# Mutating a nanobody against SarZ

The target is the HTH-type transcriptional regulator SarZ from Bacillota.

Target sequence: MEKHSIGRYIASIYRYQSILINKQFEQYGIGCGQHTILINIALNPGINQKDLSERVKIDRANTHRAIKKLEALGYIHTDRDEDDKQIIRSCLTEKGEKLMPSIKSGLHDITEIMIKNFEDPEREEITNLLQKIEENVQKYVKSLRDDS

Starting nanobody: QVQLVESGGGLVQAGGSLRLSCAASGRTSSIDAMGWFRQAPGKEREIVGAIELAFLIEYYADSVRGRVTISRDYAQNTVYLQMNSLKPEDTAVYYCAAVEYNPGFRIYKEEEYDYWGQGTQVTVSS

Here is the predicted structure of the unmutated complex.
């Protein structure tokens, strides 16, 4: 007898986490997905859209839309690359820089909701197991692309 | 409260590879990010790469992008810097560093780093 599926828990947790992220950051005009784009720009000043899309695992069209929204909100600015004008690079504005502590604190609070009663060994164990699941799935997905 | 010990440095021929290790001990659960810096003779210390540990997001300096990879071993509290296609200009003392509090995700900035290792020499011969 199949006791339960981890896929159901992963999907449910993702949906609830997305709700929490949207609520947490609505005052800044951003939601789930845009926060990830913003964080990756903060960590990689001058990142081009192709590299950003690959890092966040979001297709280029949706990545471009998120960049345009973040730029319109004043959190990032974009410039064309000096050597290749087809390449667009993103950096935080001063407004974006001032937002980052709030993004990090909000994500920390959401994590604490999810693992509130975990002891330190449990926190490490769940992290290791989730990373292993992620590695298995990423490797398999990559093999599908390479085989075609 | 946090001690960092680098290892894995040495002499390598141009085009070769080397893996540096940074073992962290002490109060390591409070570390938000770890980075690798290097200082060549007569030059300013510069970032090589860094990793933000809560979200595992990596940064690499343009001079090494595509040639280095940062990885972490949770079981050993160790961060690695894998360097490939090494060039004579990669010759430097390599330092591991750690940030206890990084509210702005600015892991590329040297001034954010609270703890530093003693460094390990990497020499790339032509």
């Amino acid at each position: 007898m199949e006791k339960h599926s981890i896929g159901r828990y992963i999907a449910s947790i993702y949906r609830y986490q997305s709700i929490l992220i949207n609520k947490q950051f609505e005052q800044y005009g951003i939601g789930c997905g845009q926060h990830t784009i913003l964080i990756n720009i903060a960590l990689n000043p001058g990142i081009n859209q192709k590299d950003l899309s690959e890092r966040v695992k979001i297709d280029r069209a949706n990545t471009h839309r998120a960049i345009k929204k973040l730029e319109a909100l004043g959190y990032i600015h974009t410039d064309r690359d000096e050597d290749d004008k087809q390449i667009i690079r993103s950096c935080l504005t001063e407004k974006g820089e001032k937002l980052m502590p709030s993004i990090k604190s909000g994500l920390h609070d959401i994590t604490e909701i999810m693992i509130k009663n975990f002891e330190d060994p449990e926190r490490e164990e769940i992290t290791n197991l989730l990373q292993k699941i992620e590695e298995n799935v990423q490797k398999y997905v990559k093999s599908l692309r390479d085989d075609s | 409260q946090v001690q960092l010990v680098e290892s894995g440095g040495g002499l390598v021929q141009a085009g070769g590879s080397l893996r540096l290790s940074c073992a962290a001990s002490g109060r390591t659960s409070s570390i938000d990010a770890m980075g690798w810096f290097r200082q060549a003779p007569g030059k300013e210390r510069e970032i090589v790469g860094a990793i933000e540990l809560a979200f595992l997001i990596e940064y690499y300096a343009d001079s090494v992008r595509g040639r280095v990879t940062i990885s972490r071993d949770y079981a050993q509290n160790t961060v690695y810097l894998q360097m490939n296609s090494l060039k004579p200009e990669d010759t430097a003392v390599y330092y591991c560093a750690a940030v206890e509090y990084n509210p702005g995700f600015r892991i590329y900035k040297e001034e954010e780093y609270d703890y530093w290792g003693q460094g390990t020499q990497v020499t790339v011969s032509s």

All structures and binding effects here are computed predictions, not experimental findings.

## 1. R106→N + Y108→S

Following R106→N + Y108→S, predicted binding is weaker than for the starting nanobody, which remains the template, our best design so far. In the binder's CDR3 loop, Y108 rests on target P45 and R106 grazes target E97. The variant cannot be placed confidently, but serine plausibly offers the proline ring too little surface.

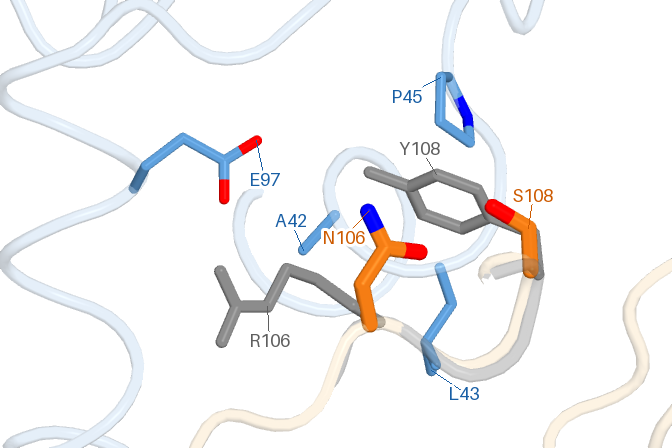
R106→N + Y108→S overlaid on the template's pose, with old side chains gray, new ones orange, and target A42, L43, P45 and E97 blue. Only one of the repeated predictions is pictured each time, with dashes for its possible hydrogen bonds; the text counts only contacts that most of the models share.

## 2. E52→K + I57→L

In the model, E52→K + I57→L seems to hurt binding badly. In the template's CDR2 loop, E52 forms a salt bridge with target K104, and I57 lies against target L43. No reliable pose emerges. Lysine could turn attraction into repulsion, though leucine's different branching may also matter.

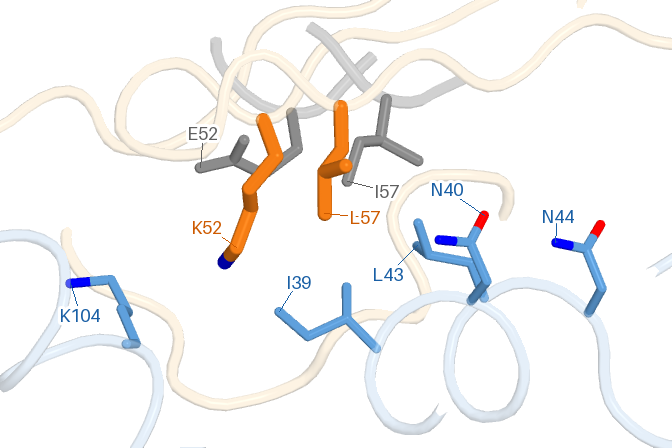
E52→K + I57→L with target I39, N40, L43, N44 and K104.

## 3. Y59→R + Y108→K

With Y59→R + Y108→K, predicted affinity falls sharply. Binder Y59 only brushes target L43 and N44, whereas Y108 covers target P45. The new contacts are uncertain, but a flexible, charged lysine is probably a poor substitute for a flat ring.

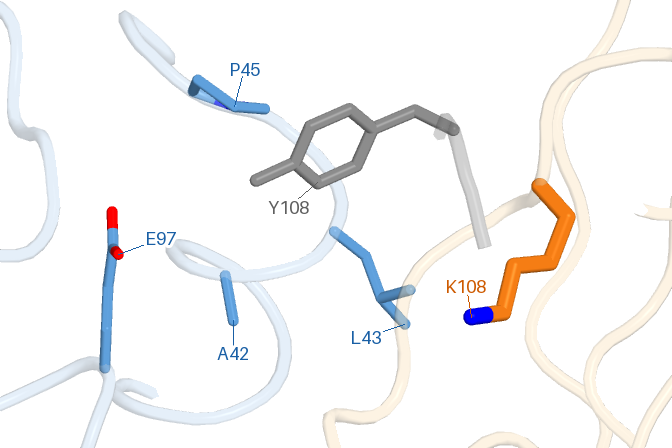
Y108→K with target A42, L43, P45 and E97.

## 4. Y59→S + R106→D

Once Y59→S + R106→D is introduced, the modelled interaction weakens greatly, leaving no trustworthy pose. Both original side chains touch the target only lightly, so lost contacts hardly explain the size of the drop. One possibility is that binder D106 repels target E97.

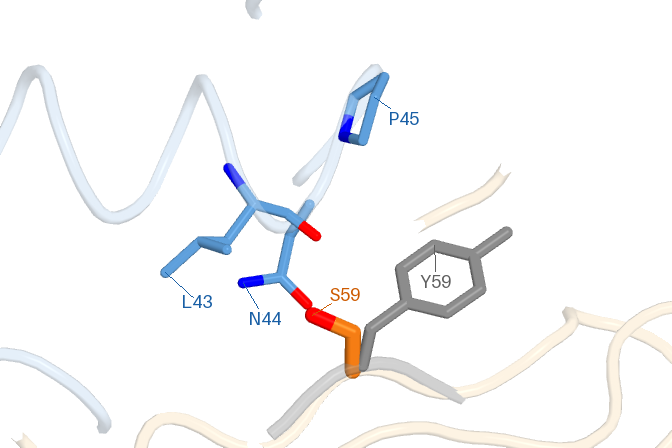
Y59→S overlaid on the template's pose, beside target L43, N44 and P45.

## 5. Y59→R + G104→Y

Following Y59→R + G104→Y, predicted binding is about unchanged, and the template stays. Binder R59 sits more fully against target N44 than the tyrosine does. Binder Y104 reaches target E97 and P101, where glycine only skims target A42 and M100, and binder R72 gains a backbone hydrogen bond to target Q131. Extra contact evidently need not improve a design. The tolerance of R59 here hints that Y108→K is the costlier mutation in step 3.

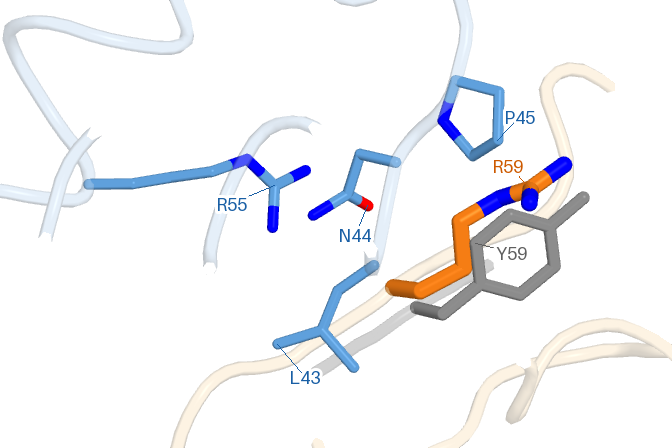
Y59→R with target L43, N44, P45 and R55.

## 6. S29→R + F105→W

S29→R + F105→W is predicted to help binding greatly, and both mutations enter the template. In CDR1, S29 has no stable partner, while R29 forms a salt bridge with target D120. Binder W105 keeps phenylalanine's contacts with target I39, L43, M100 and K104, extends to L107, and hydrogen-bonds to the M100 backbone. Tryptophan appears suited to this largely hydrophobic patch on the target's helices, offering a larger ring and an NH donor.

Elsewhere, binder F55 gains contact with target I39, and binder E58 a backbone hydrogen bond to target N44. Binder E52 loses its salt bridge with target K104. Neither mutation can take sole credit.

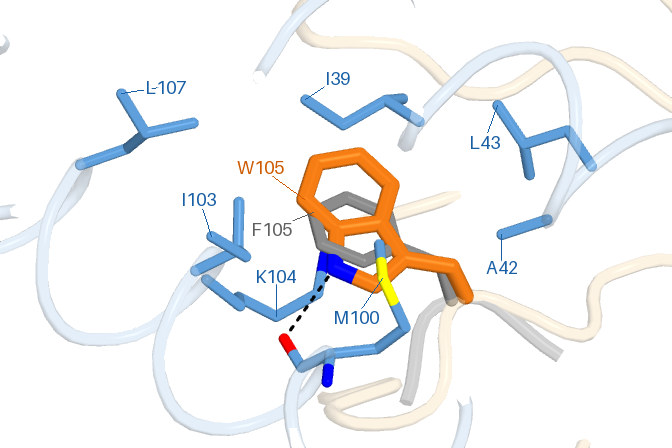
F105→W among target I39, A42, L43, M100, I103, K104 and L107.

## 7. F55→W + P103→Y

With F55→W + P103→Y, computed affinity falls below that of the new template. Binder W55 keeps target L107 but loses I39, and binder Y103 scarcely reaches target P101, against which proline fits closely. Binder I57 picks up target I39. Binder W105 trades target I39 and K104 for A42 and L92 and loses its hydrogen bond, suggesting that added bulk nearby disturbs its seating.

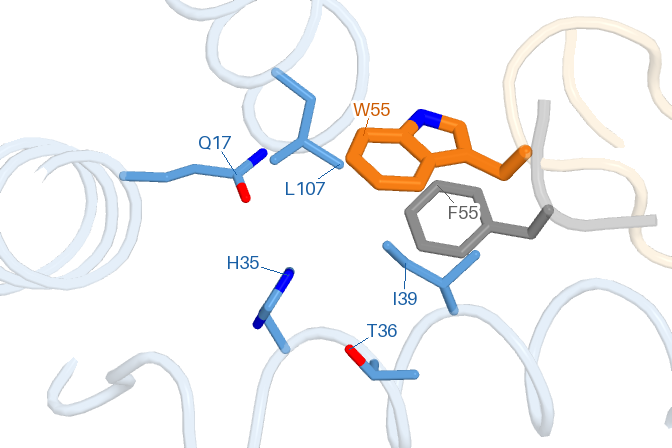
F55→W with target Q17, H35, T36, I39 and L107.

## 8. E58→P + W105→F

Once E58→P + W105→F is introduced, the predicted interaction weakens. Restoring phenylalanine gives up target L107 and the hydrogen bond to target M100. Binder P58 retains the backbone hydrogen bond to target R55 but loses the one to N44. This fits a useful role for tryptophan, although proline may share the blame.

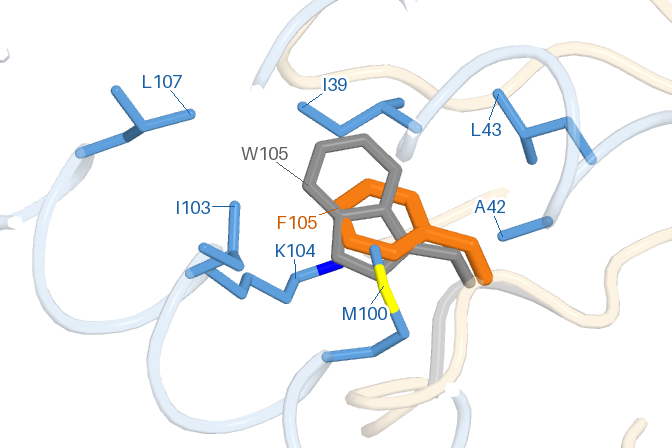
W105→F among target I39, L43, M100, K104 and L107.

## 9. E52→M + I57→V

In the model, E52→M + I57→V seems to hurt binding severely. Template E52 lies against target L43, whereas methionine only grazes target K104. Valine, one carbon shorter than isoleucine, keeps target L43 but loses N40. Other CDR2 contacts with target I39 and N44 disappear too, so the loop probably fits less snugly, despite binder L56 now meeting target Q131.

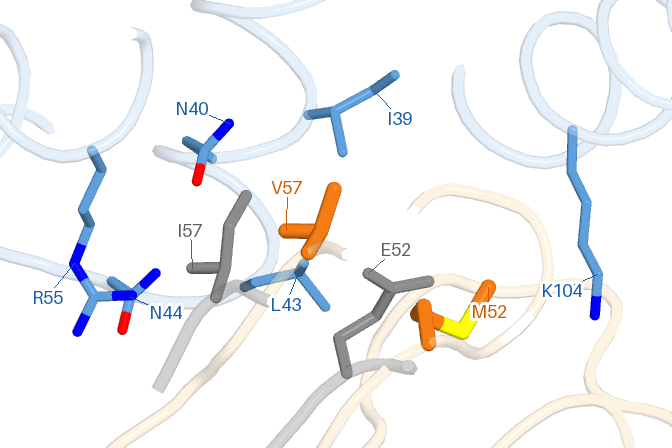
E52→M + I57→V with target I39, N40, L43, N44, R55 and K104.

## 10. N102→K + I107→V

With N102→K + I107→V, expected affinity drops steeply. Template N102 makes a backbone hydrogen bond to target K104, and template I107 leans on target L43. Without a dependable pose, we can only suspect repulsion between the lysines and poorer packing by the smaller valine.

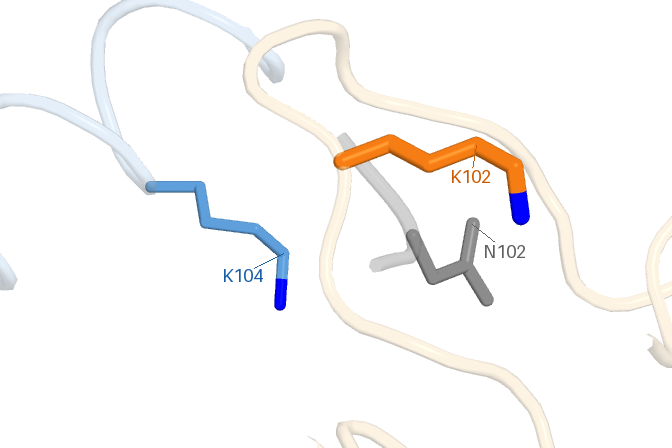
N102→K overlaid on the template's pose, beside target K104.

## 11. Y101→R + N102→S

Once Y101→R + N102→S is introduced, the modelled interaction weakens. Serine preserves the backbone hydrogen bond to target K104, but arginine abandons tyrosine's packing against that residue. A ring likely suits the lysine's hydrocarbon stem better than another positive charge does. CDR2 also loses contacts with target I39, L43 and N44.

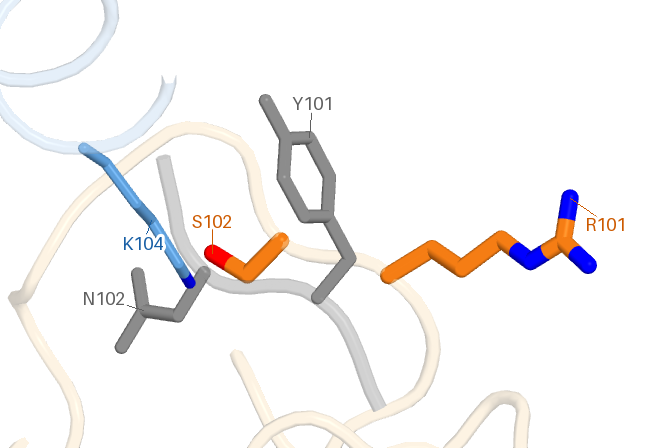
Y101→R + N102→S beside target K104.

## 12. R29→K + Y59→R

Following R29→K + Y59→R, predicted binding is much impaired. Binder K29 stays positive yet hardly reaches target D120, and the salt bridge goes. Binder R59 turns light contact into packing with target L43 and N44 and hydrogen-bonds to the L43 backbone, while binder R65 pairs with target D51. However, binder E52, F55 and E58 each lose contact. Since R59 is tolerated in step 5, suspicion leans toward K29, though the templates differ.

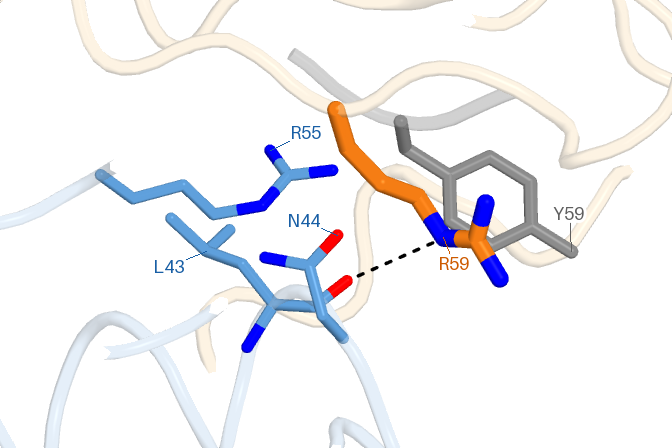
Y59→R with target L43, N44 and R55.

## 13. R29→P + Y108→L

R29→P + Y108→L is predicted to hurt binding greatly. Proline cannot form the salt bridge with target D120. Leucine holds target P45 but misses L43, whereas tyrosine spans both, and binder E58 loses its bond to target N44. Lost charge and lost surface may both contribute.

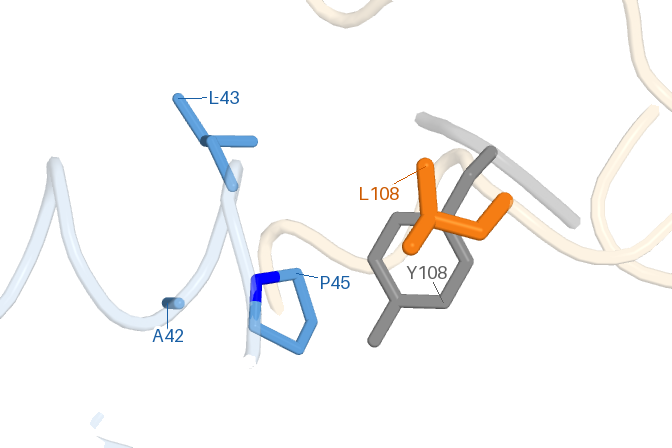
Y108→L with target A42, L43 and P45.

## 14. I57→V + Y59→D

With I57→V + Y59→D, computed affinity falls sharply. The original pair contacts target N40, L43 and, lightly, N44, but neither replacement finds a lasting partner. The binder shifts, losing its backbone hydrogen bond to target R55 and packing by its own Y74 and I107. Smaller side chains, one charged, may cover the hydrophobic target L43 poorly.

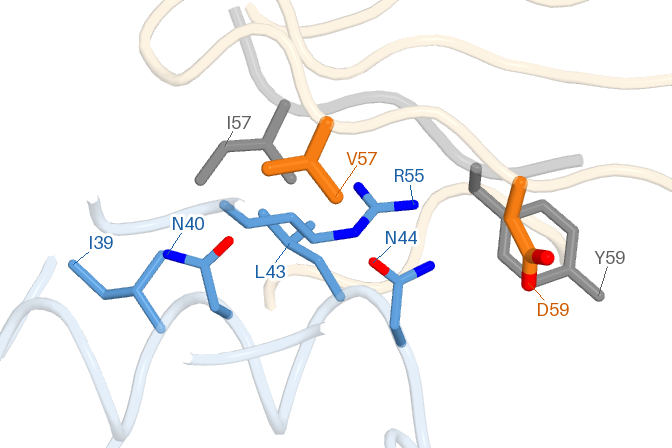
I57→V + Y59→D with target I39, N40, L43, N44 and R55.

## 15. Y59→F + Y108→T

Once Y59→F + Y108→T is introduced, the predicted interaction weakens greatly. Binder F59 settles more fully against target N44, and binder R65 gains a salt bridge with target D51. Threonine, however, loses target P45 and only brushes L43, while CDR2 sheds packing with target I39 and L43. These hydrophobic losses apparently outweigh the gains.

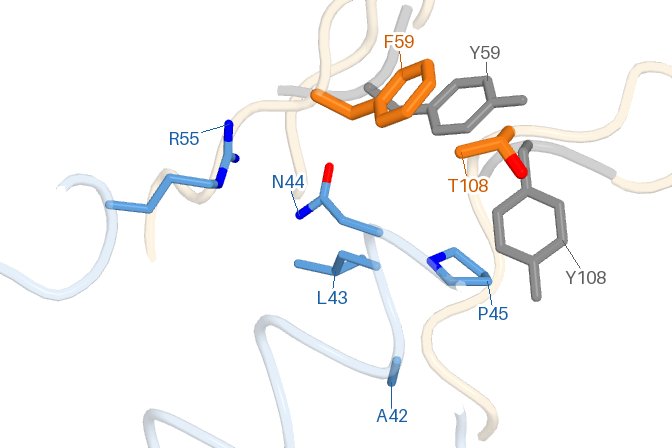
Y59→F + Y108→T with target A42, L43, N44, P45 and R55.

## 16. E58→S + N102→Q

Following E58→S + N102→Q, modelled binding is far weaker. Binder S58 keeps the backbone hydrogen bond to target R55 but not N44, and binder Q102 keeps the one to target K104. The pose moves, costing binder E52, F55 and Y74 some packing. Side chains may thus help position a loop even where its bonds involve backbone.

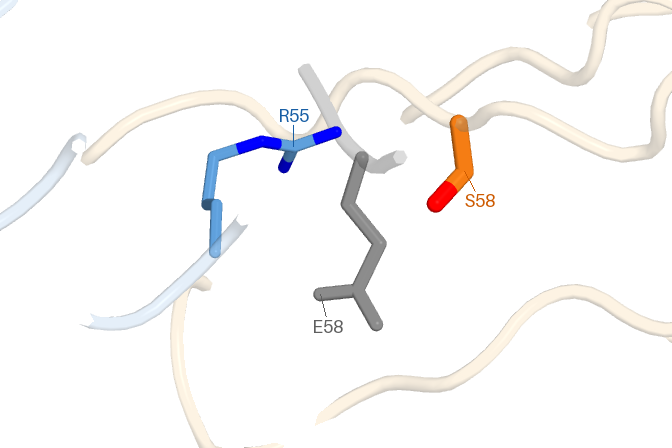
E58→S beside target R55.

## 17. P103→L + Y108→F

In the model, P103→L + Y108→F seems to hurt binding badly, and the variant's placement is uncertain. Template P103 meets target P101, and template Y108 spans target L43 and P45. Removing proline may loosen CDR3, or tyrosine's hydroxyl may matter. This step cannot separate the two.

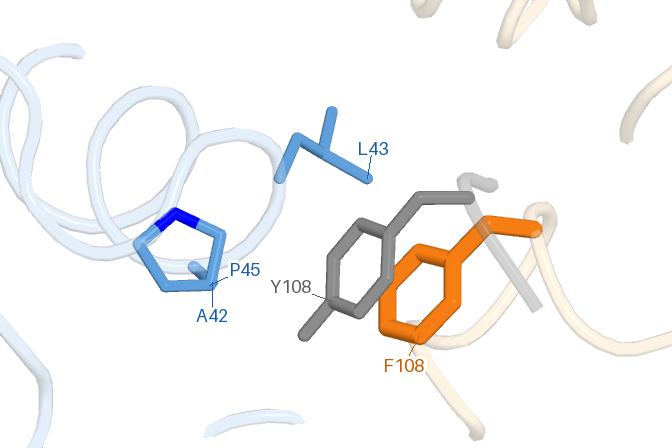
Y108→F with target A42, L43 and P45.

## 18. V99→Q + G104→S

With V99→Q + G104→S, predicted affinity rises, and both mutations enter the template. Binder position 99 has no stable target contact before or after, and serine, like glycine, only skims target M100. These contacts do not explain the gain, though a change in CDR3 shape or flexibility might.

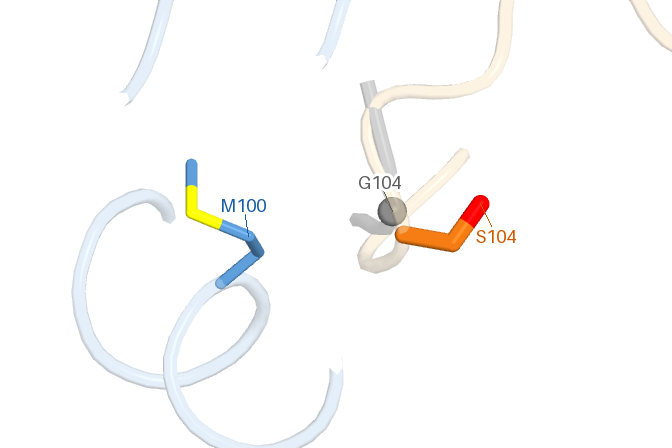
G104→S beside target M100.

## The resulting design

The best design carries S29→R + V99→Q + G104→S + F105→W. It is predicted to bind far better than the start, with moderate confidence in the modelled interface.

Final sequence: QVQLVESGGGLVQAGGSLRLSCAASGRTRSIDAMGWFRQAPGKEREIVGAIELAFLIEYYADSVRGRVTISRDYAQNTVYLQMNSLKPEDTAVYYCAAQEYNPSWRIYKEEEYDYWGQGTQVTVSS

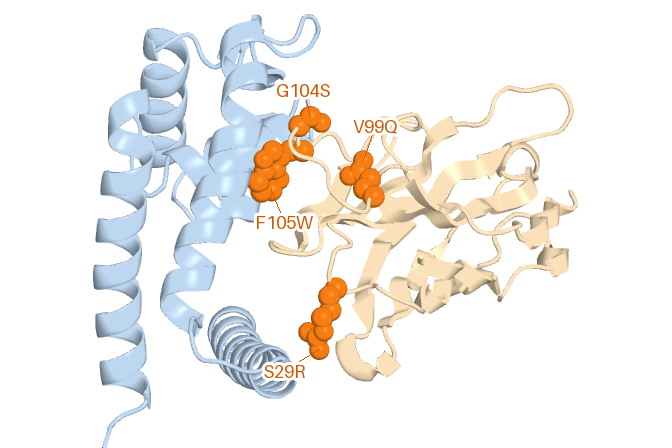
The final complex, with target pale blue, binder pale orange, and side chains that differ from the start as orange spheres.

## What SarZ wants from a binder

The predictions favor hydrophobic coverage around target I39, L43, M100 and L107. Binder W105 supplies a large ring and a hydrogen-bond donor, supported by F55, I57 and I107, while binder Y108 and P103 cover target P45 and P101, respectively. Target K104 is met by the binder's acidic D32, aromatic Y101 and a backbone hydrogen bond from N102. Binder E58 makes backbone hydrogen bonds to target N44 and R55.

Arginine appears useful near the target's acidic residues. Binder R106 pairs with target E97 in the final model. Both variants replacing binder R29 fare far worse, although its salt bridge with target D120 is not among the final model's main contacts. Binder Q99 and S104 are favored as a pair, despite little direct contact.

Because every step pairs mutations, advice on single positions remains inference. With that caution, the predictions disfavor replacing binder Y108, shortening I57 or I107, enlarging F55 and P103 together, and placing positive charge beside target K104.